Biochemist: How does a nanobody grip a mostly helical surface where charged side chains, which are costly to strip of water, sit among small nonpolar patches? That is the problem on thiamine-phosphate synthase from Geobacillus thermodenitrificans.

The target is: MARITSEEMKERLAVYFIMGSQNSERPAEDVLKEALDGGVTLFQFREKGSAALEGEEKEALARQLQRLCRTYGVPFIVNDDVELAIAIDADGVHVGQDDEDARRVREKIGDKILGVSAHNVEEARAAIEAGADYIGVGPIYPTRSKDDANEAQGPGILRHLREQGITIPIVAIGGITADNTRAVIEAGADGVSVISAIASAPEPKAAAAALATAVREANLR

The starting nanobody is: QVQLQESGGGLVQAGGSLRVSCAASGRPSFALTSAWFRQAPGKEREFLAAMSLLGRTQYGDSVRGRFTISRDYAKNSVDLQLDGLRPEDTAVYYCAARNFFSRDTSPESFDYWGQGTQVTVSS

Co-folded model of the target and the binder:
């Protein structure tokens, strides 16, 4: 199978949900099912934090969530852990600037989906050269989800990337809500990525649906 | 789990219009790529139109400019407006859907199908 096309990648980035075991007090599988029912289009398994699962427990959770995504036809992306992604035959991998080199990751995963975090034009061009299918750009707005989060860049970074000729699919992350999604899409993002906006919502299904509606409406022109 | 049900078929005079609807249950229609096909007796299923999650549309060459695909969020449906109908448009019209985006228009690329609604265009 060939690599995902840019057109399909853009559709998948619409509502990109990121979660691991520490992102909700509720069981991750229950939260994910509700989010999928609400219209999540891409899922990333991100198991980080001081109490993050490891080894067999991490893999067991990954496989559980992967089976659920498969029944919805939603691709399952593994954050950082390339070996886990290979072991469970994930649909793709996402890496940041401090993780394994993206060119090496592309070699290891073949035609599977590769996402790379990028914070400026130079990093975006390097990600493209390494064979990324999309880049993640953020934080766009201030976020409460990280102790050491970088300063928010605002949606202007998205416009800047597009003005500099970056045409790769972009997902925006950081402080994104249904209310600010329009500005993000209009600035040049193809979709939005959230953790707590869905994972910690009182009703993950409704939260996912609100994001999906916001992205679609922003694309209607 | 996804179930599709067509409605709106019927008999119409040449040059007339009809609207066929595909109601989805089990998942929101905006979470699916939805398409319309038709099949006349003795012919293969023909691709008519598709709409992606983001509202991007694709049309078959034979119906471009005459048929319009749209989404009705209140009814959780994907509709096909049939304008300028001709006797050769007589067929069973089928709704189809899948969980992923692709430009592949073959019937085999779709996971869910409705039972069909008959459209008959008289001369």
């Amino acid at each position: 199978m060939a690599r995902i096309t840019s057109e399909e990648m853009k559709e998948r980035l619409a509502v990109y949900f990121i979660m691991g075991s520490q992102n909700s007090e509720r069981p991750a599988e229950d939260v994910l099912k509700e989010a999928l029912d609400g219209g999540v289009t891409l899922f990333q398994f991100r198991e980080k934090g001081s109490a993050a699962l490891e080894g067999e427990e991490k893999e067991a959770l990954a496989r559980q969530l992967q089976r659920l995504c498969r029944t919805y036809g939603v691709p399952f992306i593994v954050n950082d852990d390339v070996e886990l992604a290979i072991a469970i035959d994930a649909d793709g991998v996402h890496v940041g600037q401090d993780d394994e080199d993206a060119r090496r990751v592309r070699e290891k995963i073949g035609d599977k989906i590769l996402g790379v975090s990028a914070h400026n034009v130079e990093e975006a061009r390097a990600a493209i050269e390494a064979g990324a299918d999309y880049i993640g750009v953020g934080p766009i707005y201030p976020t409460r989800s990280k102790d050491d989060a970088n300063e928010a860049q605002g949606p202007g970074i998205l416009r800047h990337l597009r003005e500099q000729g970056i045409t790769i699919p972009i997902v925006a992350i950081g402080g994104i809500t249904a209310d600010n999604t329009r500005a993000v899409i209009e600035a040049g993002a193809d979709g939005v990525s959230v953790i707590s906006a869905i994972a910690s919502a009182p009703e993950p299904k409704a939260a996912a649906a609100a994001l999906a509606t916001a992205v679609r409406e922003a694309n209607l022109r | 789990q996804v179930q599709l049900q067509e409605s709106g078929g019927g008999l119409v005079q040449a040059g007339g219009s009809l609207r066929v609807s595909c109601a989805a249950s089990g998942r929101p229609s905006f979470a699916l790529t939805s398409a319309w096909f038709r099949q006349a007796p003795g012919k293969e299923r023909e691709f008519l139109a598709a709409m992606s999650l983001l509202g991007r549309t694709q049309y078959g060459d034979s119906v471009r400019g005459r048929f319009t695909i749209s989404r009705d969020y209140a009814k959780n449906s994907v509709d096909l407006q049939l304008d300028g109908l001709r006797p050769e448009d007589t067929a069973v019209y089928y709704c189809a859907a899948r969980n992923f985006f692709s430009r592949d228009t073959s019937p085999e690329s779709f996971d869910y199908w409705g039972q069909g609604t008959q459209v008959t265009v008289s001369s």

Structural biologist: All structures and outcomes here are computed by a model, not measured. Numbering runs sequentially along each chain, without an antibody scheme. Each variant is compared with the reference, the best design so far. Initially that is the starting nanobody, which has no reliable predicted placement.

Biochemist: What does R27N+L54M+F101Y, one swap in each CDR, do?

Structural biologist: It ranks higher and becomes the reference. A pose emerges, with N27 against target Y72 and Y101 against target E7 and E8. M54 lies on target E11, A14 and R216, making a backbone hydrogen bond to E11. No single swap can take the credit.

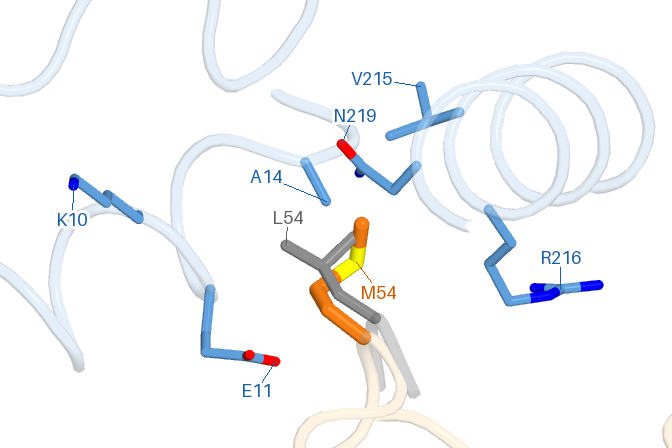
L54M is shown near target E11, A14 and R216, with the old side chain gray, the new one orange and target residues blue. The close-ups each come from a single predicted structure, whose polar contacts are dashed; a bond that most other predictions lack is treated as absent in the text.

Biochemist: And N27S+N99D?

Structural biologist: It ranks far lower, with no dependable pose. In the reference, CDR3's N99 makes hydrogen bonds involving backbone atoms with target R12 and G73. Aspartate lacks the amide's donor group, and serine may fall short of target Y72, so either could matter.

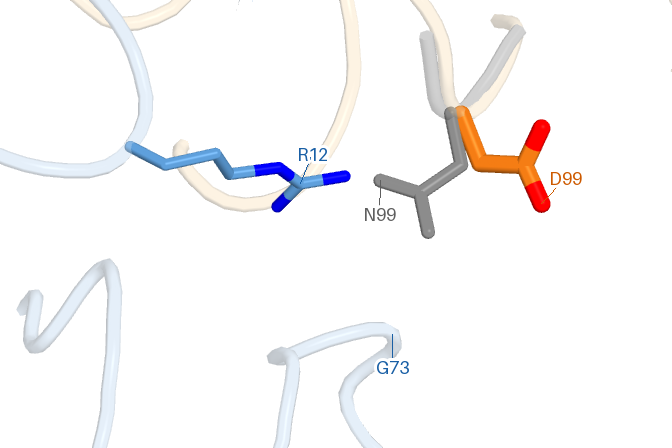
N99D is shown with target R12 and G73.

Biochemist: What about F30R+L32N+L53D?

Structural biologist: That is expected to hurt badly, and placement becomes uncertain. In CDR1, F30 rests on target Y72 and L32 on target E8 and E11, while CDR2's L53 grazes target E11, T41 and R216. Making all three polar probably sacrifices packing, since even charged target residues offer nonpolar stems.

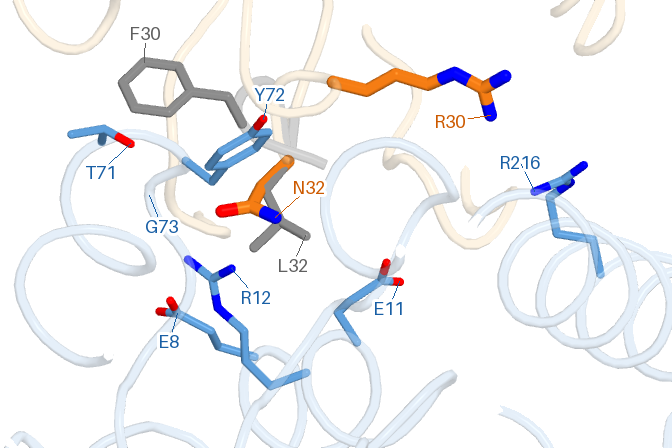
F30R and L32N are laid onto the reference pose near target E8, E11 and Y72.

Biochemist: How does S29V+L32I+L53A fare?

Structural biologist: It is far inferior by the score, and the model cannot settle on a pose. S29 only brushes target Y72 in the reference. Isoleucine's earlier branch may fit poorly against target E8 and E11, and alanine may leave a gap near target T41.

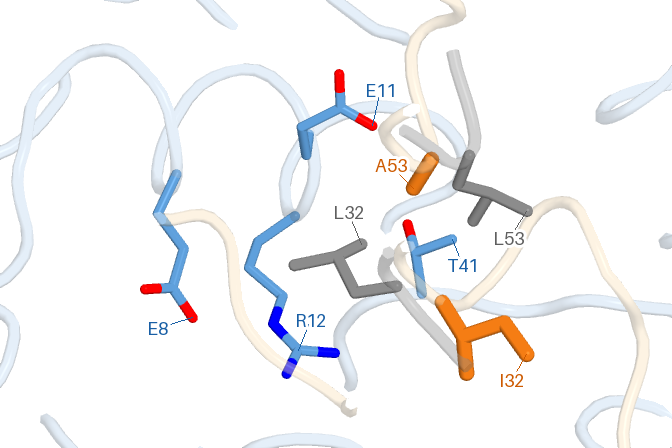
L53A and L32I are laid onto the reference pose near target E8, E11 and T41.

Biochemist: And N27L+L53K?

Structural biologist: It ranks far lower and loses the defined pose. Leucine removes a polar group beside target Y72, while lysine could bring a positive charge near target R216. Repulsion is plausible, but untested on its own.

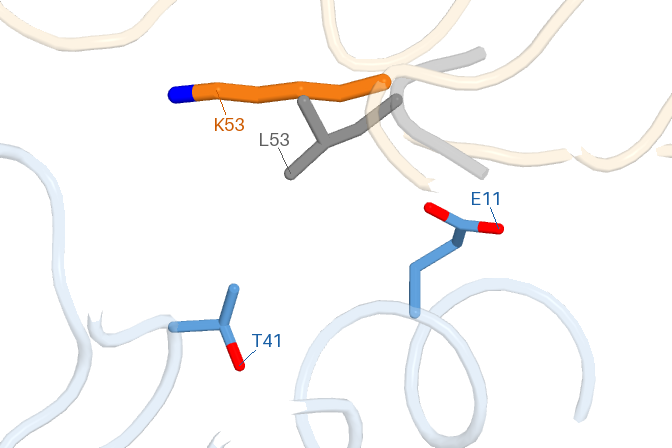
L53K is shown with target E11 and T41.

Biochemist: What happens with N27Y+S29T+L32I?

Structural biologist: These CDR1 swaps are expected to hurt greatly, leaving no trustworthy placement. They add bulk near target Y72 and reshape the side chain lying on target E8 and E11. Threonine and isoleucine both branch near the backbone, which might also distort the loop.

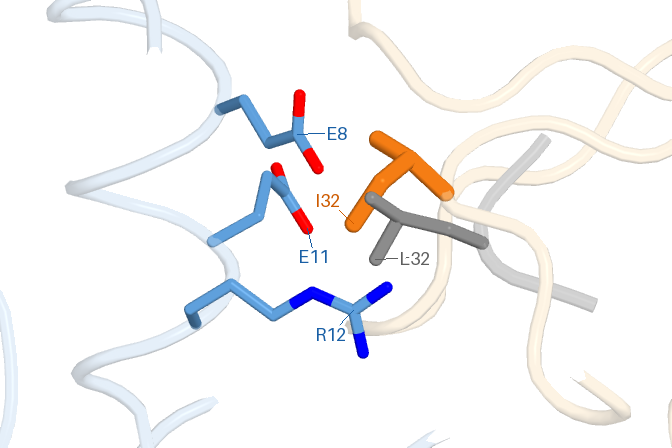
L32I is shown with target E8, E11 and R12.

Biochemist: And N27Y+M54Q?

Structural biologist: By the score it is far inferior, again without a clear pose. Glutamine is about as long as methionine, but its amide may suit the methyl group of target A14 poorly. The tyrosine near target Y72 could equally be responsible.

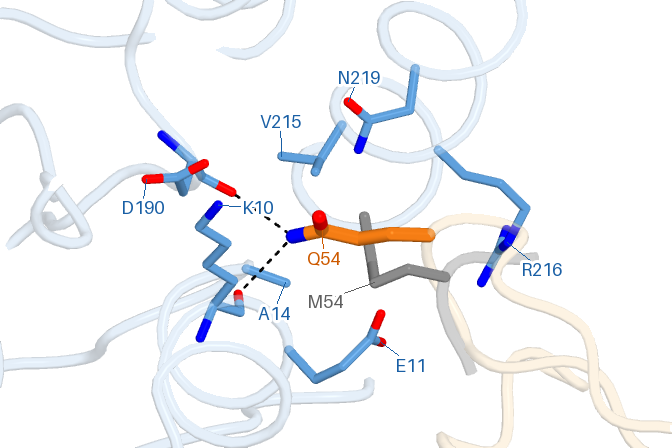
M54Q is shown with target E11, A14 and R216.

Biochemist: What of F30G+L32Y+Y101S?

Structural biologist: It ranks far lower and cannot be placed reliably. It removes the rings that meet target Y72, E7 and E8, and introduces another where leucine fits against target E8 and E11. Lost packing and crowding are both possible.

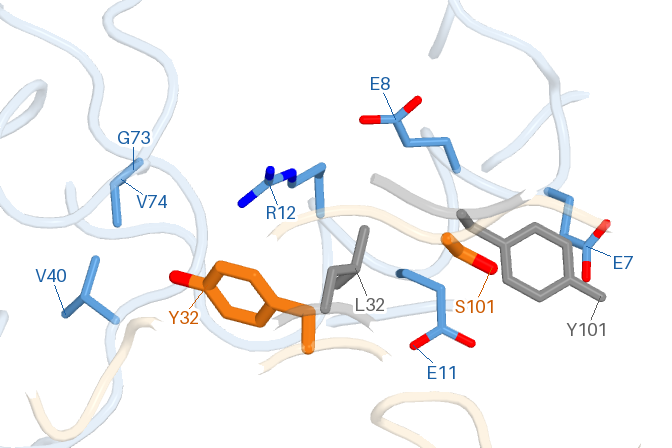
Y101S and L32Y are shown with target E7, E8, E11 and R12.

Biochemist: How about L53F+M54L?

Structural biologist: It is far superior by the score and becomes the reference. Where L53 makes only glancing contact, F53 presses on target A14, T41 and R216, with backbone hydrogen bonds to target E11 and R216. L54 keeps the backbone bond to target E11 and now meets target K10 instead of A14 and R216.

Elsewhere, binder L32 reaches target R12 and binder R103 forms a salt bridge with target E7, though framework R71 approaches the like-charged target R216. The ring probably fills space better, but the two swaps are not separated.

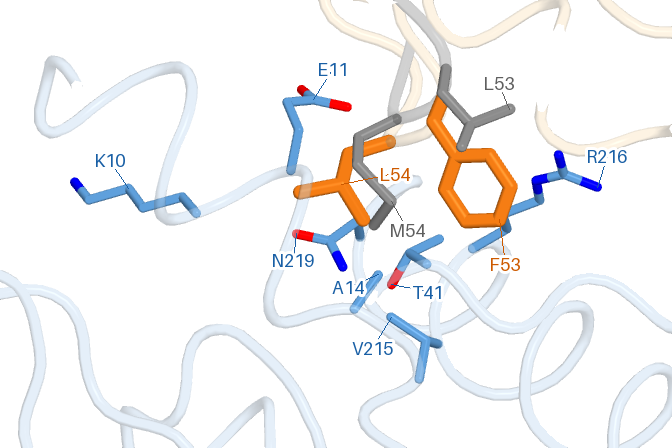
M54L and L53F are shown with target K10, E11, A14, T41 and R216.

Biochemist: What does N27R+P28I+R56K do?

Structural biologist: It is expected to help, and all three swaps carry forward. R27 keeps the contact with target Y72 and adds a hydrogen bond to the backbone of target T71. I28 loses proline's faint contact with target D37 and G38. K56 only skims target E7 and E11, giving up arginine's hydrogen bond and salt bridge. Meanwhile binder F30 gains packing on target G38, G39 and A209, which may outweigh those losses.

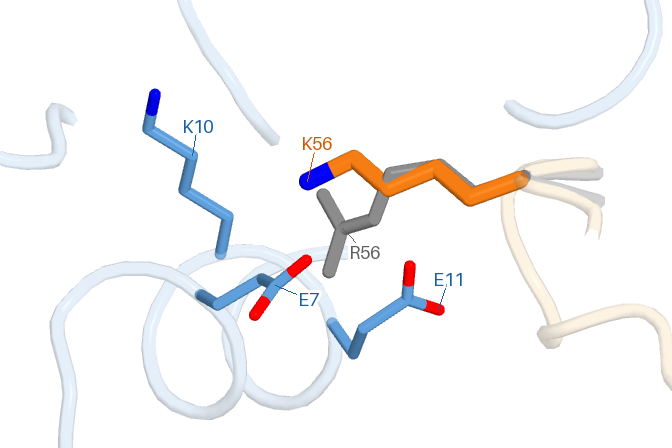
R56K is shown with target E7, K10 and E11.

Biochemist: And S29Y+Y101R?

Structural biologist: It ranks far lower, with no convincing pose. Y101 lies across target E7, E8 and E11, so arginine looks complementary, but a flat ring may matter more than charge. Alternatively, tyrosine may not fit where S29 brushes target R216.

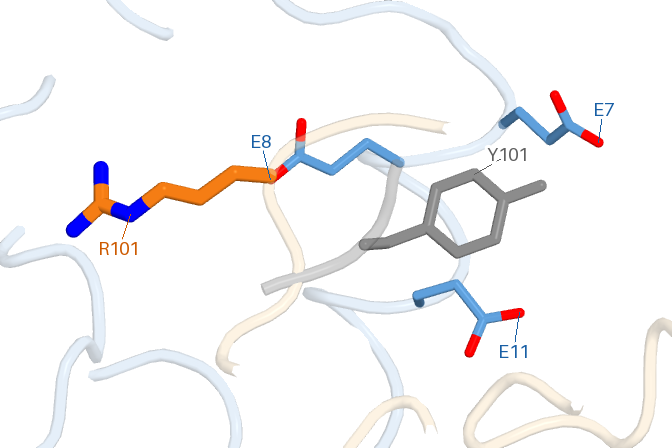
Y101R is laid onto the reference pose near target E7, E8 and E11.

Biochemist: What about F53L+K56R+R103S?

Structural biologist: That is expected to hurt considerably, and the pose is unresolved. It removes F53's ring from target A14, T41, A212 and R216, along with R103's salt bridge to target E7. Earlier references accommodate both L53 and R56, so their effects may depend on the surrounding sequence.

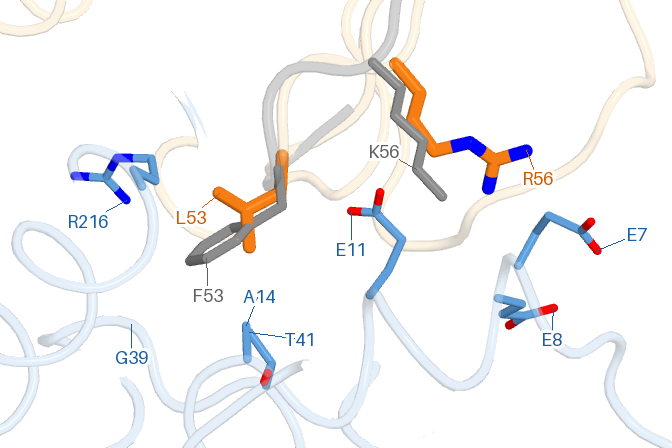
F53L and K56R are shown with target E7, E11, A14, T41 and R216.

Biochemist: How does S29R+S52H+F53N+N99V compare?

Structural biologist: It is far inferior by the score and has no secure placement. Histidine could disrupt S52's hydrogen bond to target E11, asparagine removes F53's ring, and valine might disturb N99's backbone bond to target R12. Arginine also arrives near target R216. Any of these could contribute.

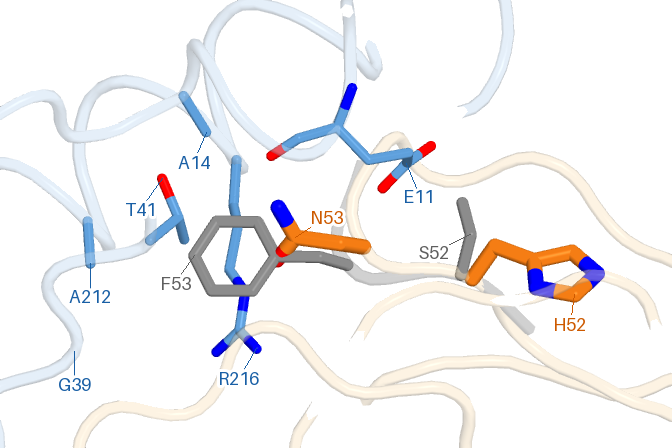
F53N and S52H are laid onto the reference pose near target E11, A14, T41 and R216.

Biochemist: And R27Q+S52T+F100E+R103S?

Structural biologist: It ranks higher and becomes the reference. Q27 stays on target Y72 without the bond to target T71. T52 keeps the hydrogen bond to target E11 and adds packing there, plausibly through its methyl group. E100 only grazes target R12, much as phenylalanine does, and S103 gives up the salt bridge to target E7.

Binder F30 gains target R216, binder L54 trades target K10 for A14, and binder L32 leaves target R12. Since R103S is tolerated here, F53L looks the likelier culprit in F53L+K56R+R103S.

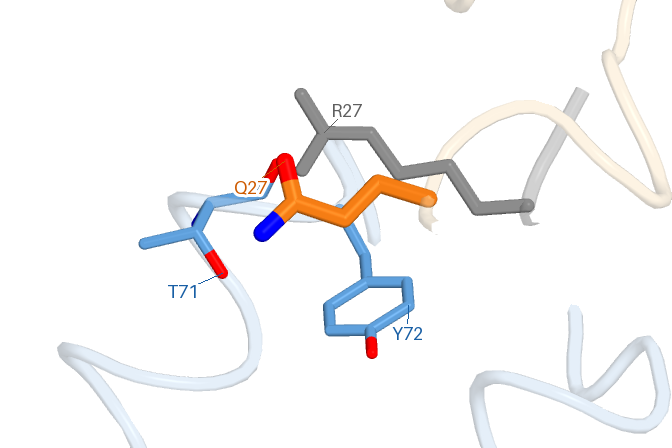
R27Q is shown with target T71 and Y72.

Biochemist: What does G26S+A31L+L54V+Y101G do?

Structural biologist: It ranks far lower, with no reliable pose. G26 and A31 lightly touch target D37 and R216 respectively, and larger residues may crowd them. Valine shortens L54's reach toward target E11 and A14, while glycine removes the ring that packs against and hydrogen-bonds to target E7.

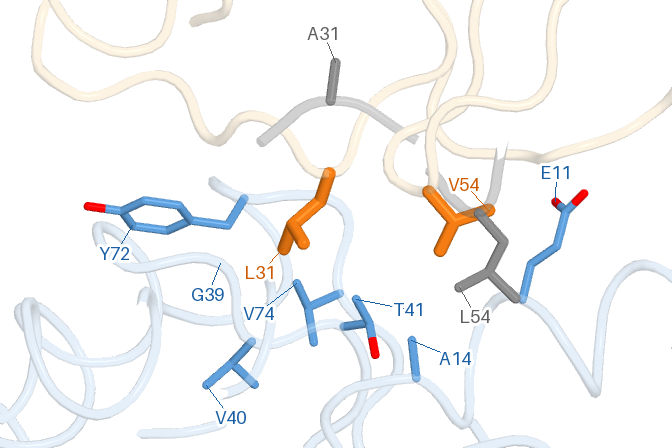
L54V and A31L are shown with target E11, A14, T41 and Y72.

Biochemist: Which design is best overall?

Structural biologist: The one produced by R27Q+S52T+F100E+R103S. It ranks far higher than the start and has a confidently predicted interface. Its net swaps are R27Q+P28I+S52T+L53F+R56K+F100E+F101Y+R103S.

Its sequence is: QVQLQESGGGLVQAGGSLRVSCAASGQISFALTSAWFRQAPGKEREFLAAMTFLGKTQYGDSVRGRFTISRDYAKNSVDLQLDGLRPEDTAVYYCAARNEYSSDTSPESFDYWGQGTQVTVSS

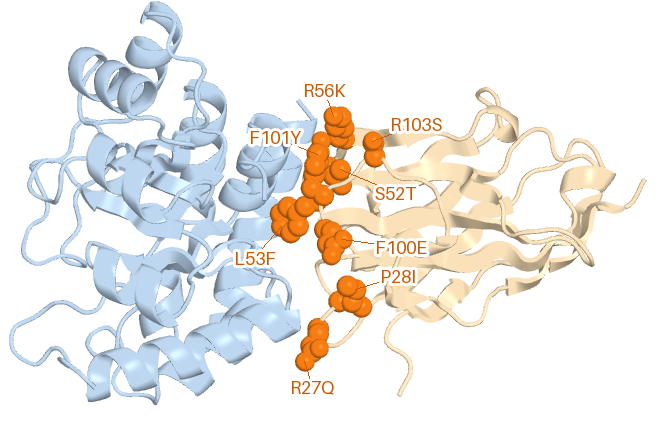
The whole final complex is shown with the target pale blue, the binder pale orange and side chains that differ from the start as orange spheres.

Biochemist: So what does this target want from a binder?

Structural biologist: The predictions favor aromatic and aliphatic packing, supported by hydrogen bonds. In CDR2, that means a small hydroxyl residue at 52, phenylalanine at 53 and leucine or methionine at 54, all bonding to target E11, with the latter two covering target A14. They also favor rings at 30, over target G38, G39, A209 and A212, and at 101, across target E7, E8 and E11.

Around these, binder N99 bonds to target R12 and the backbone of Y72, a polar residue at 27 rests on that tyrosine, and binder K56 pairs with target E7. Framework Y73 lies on target R216, E217 and L220.

Variants that strip those rings, make 53 or 54 polar, or replace binder L32 all rank far lower, whereas individual salt bridges appear expendable. Because every swap comes in combination, these preferences remain inferences about predicted binding.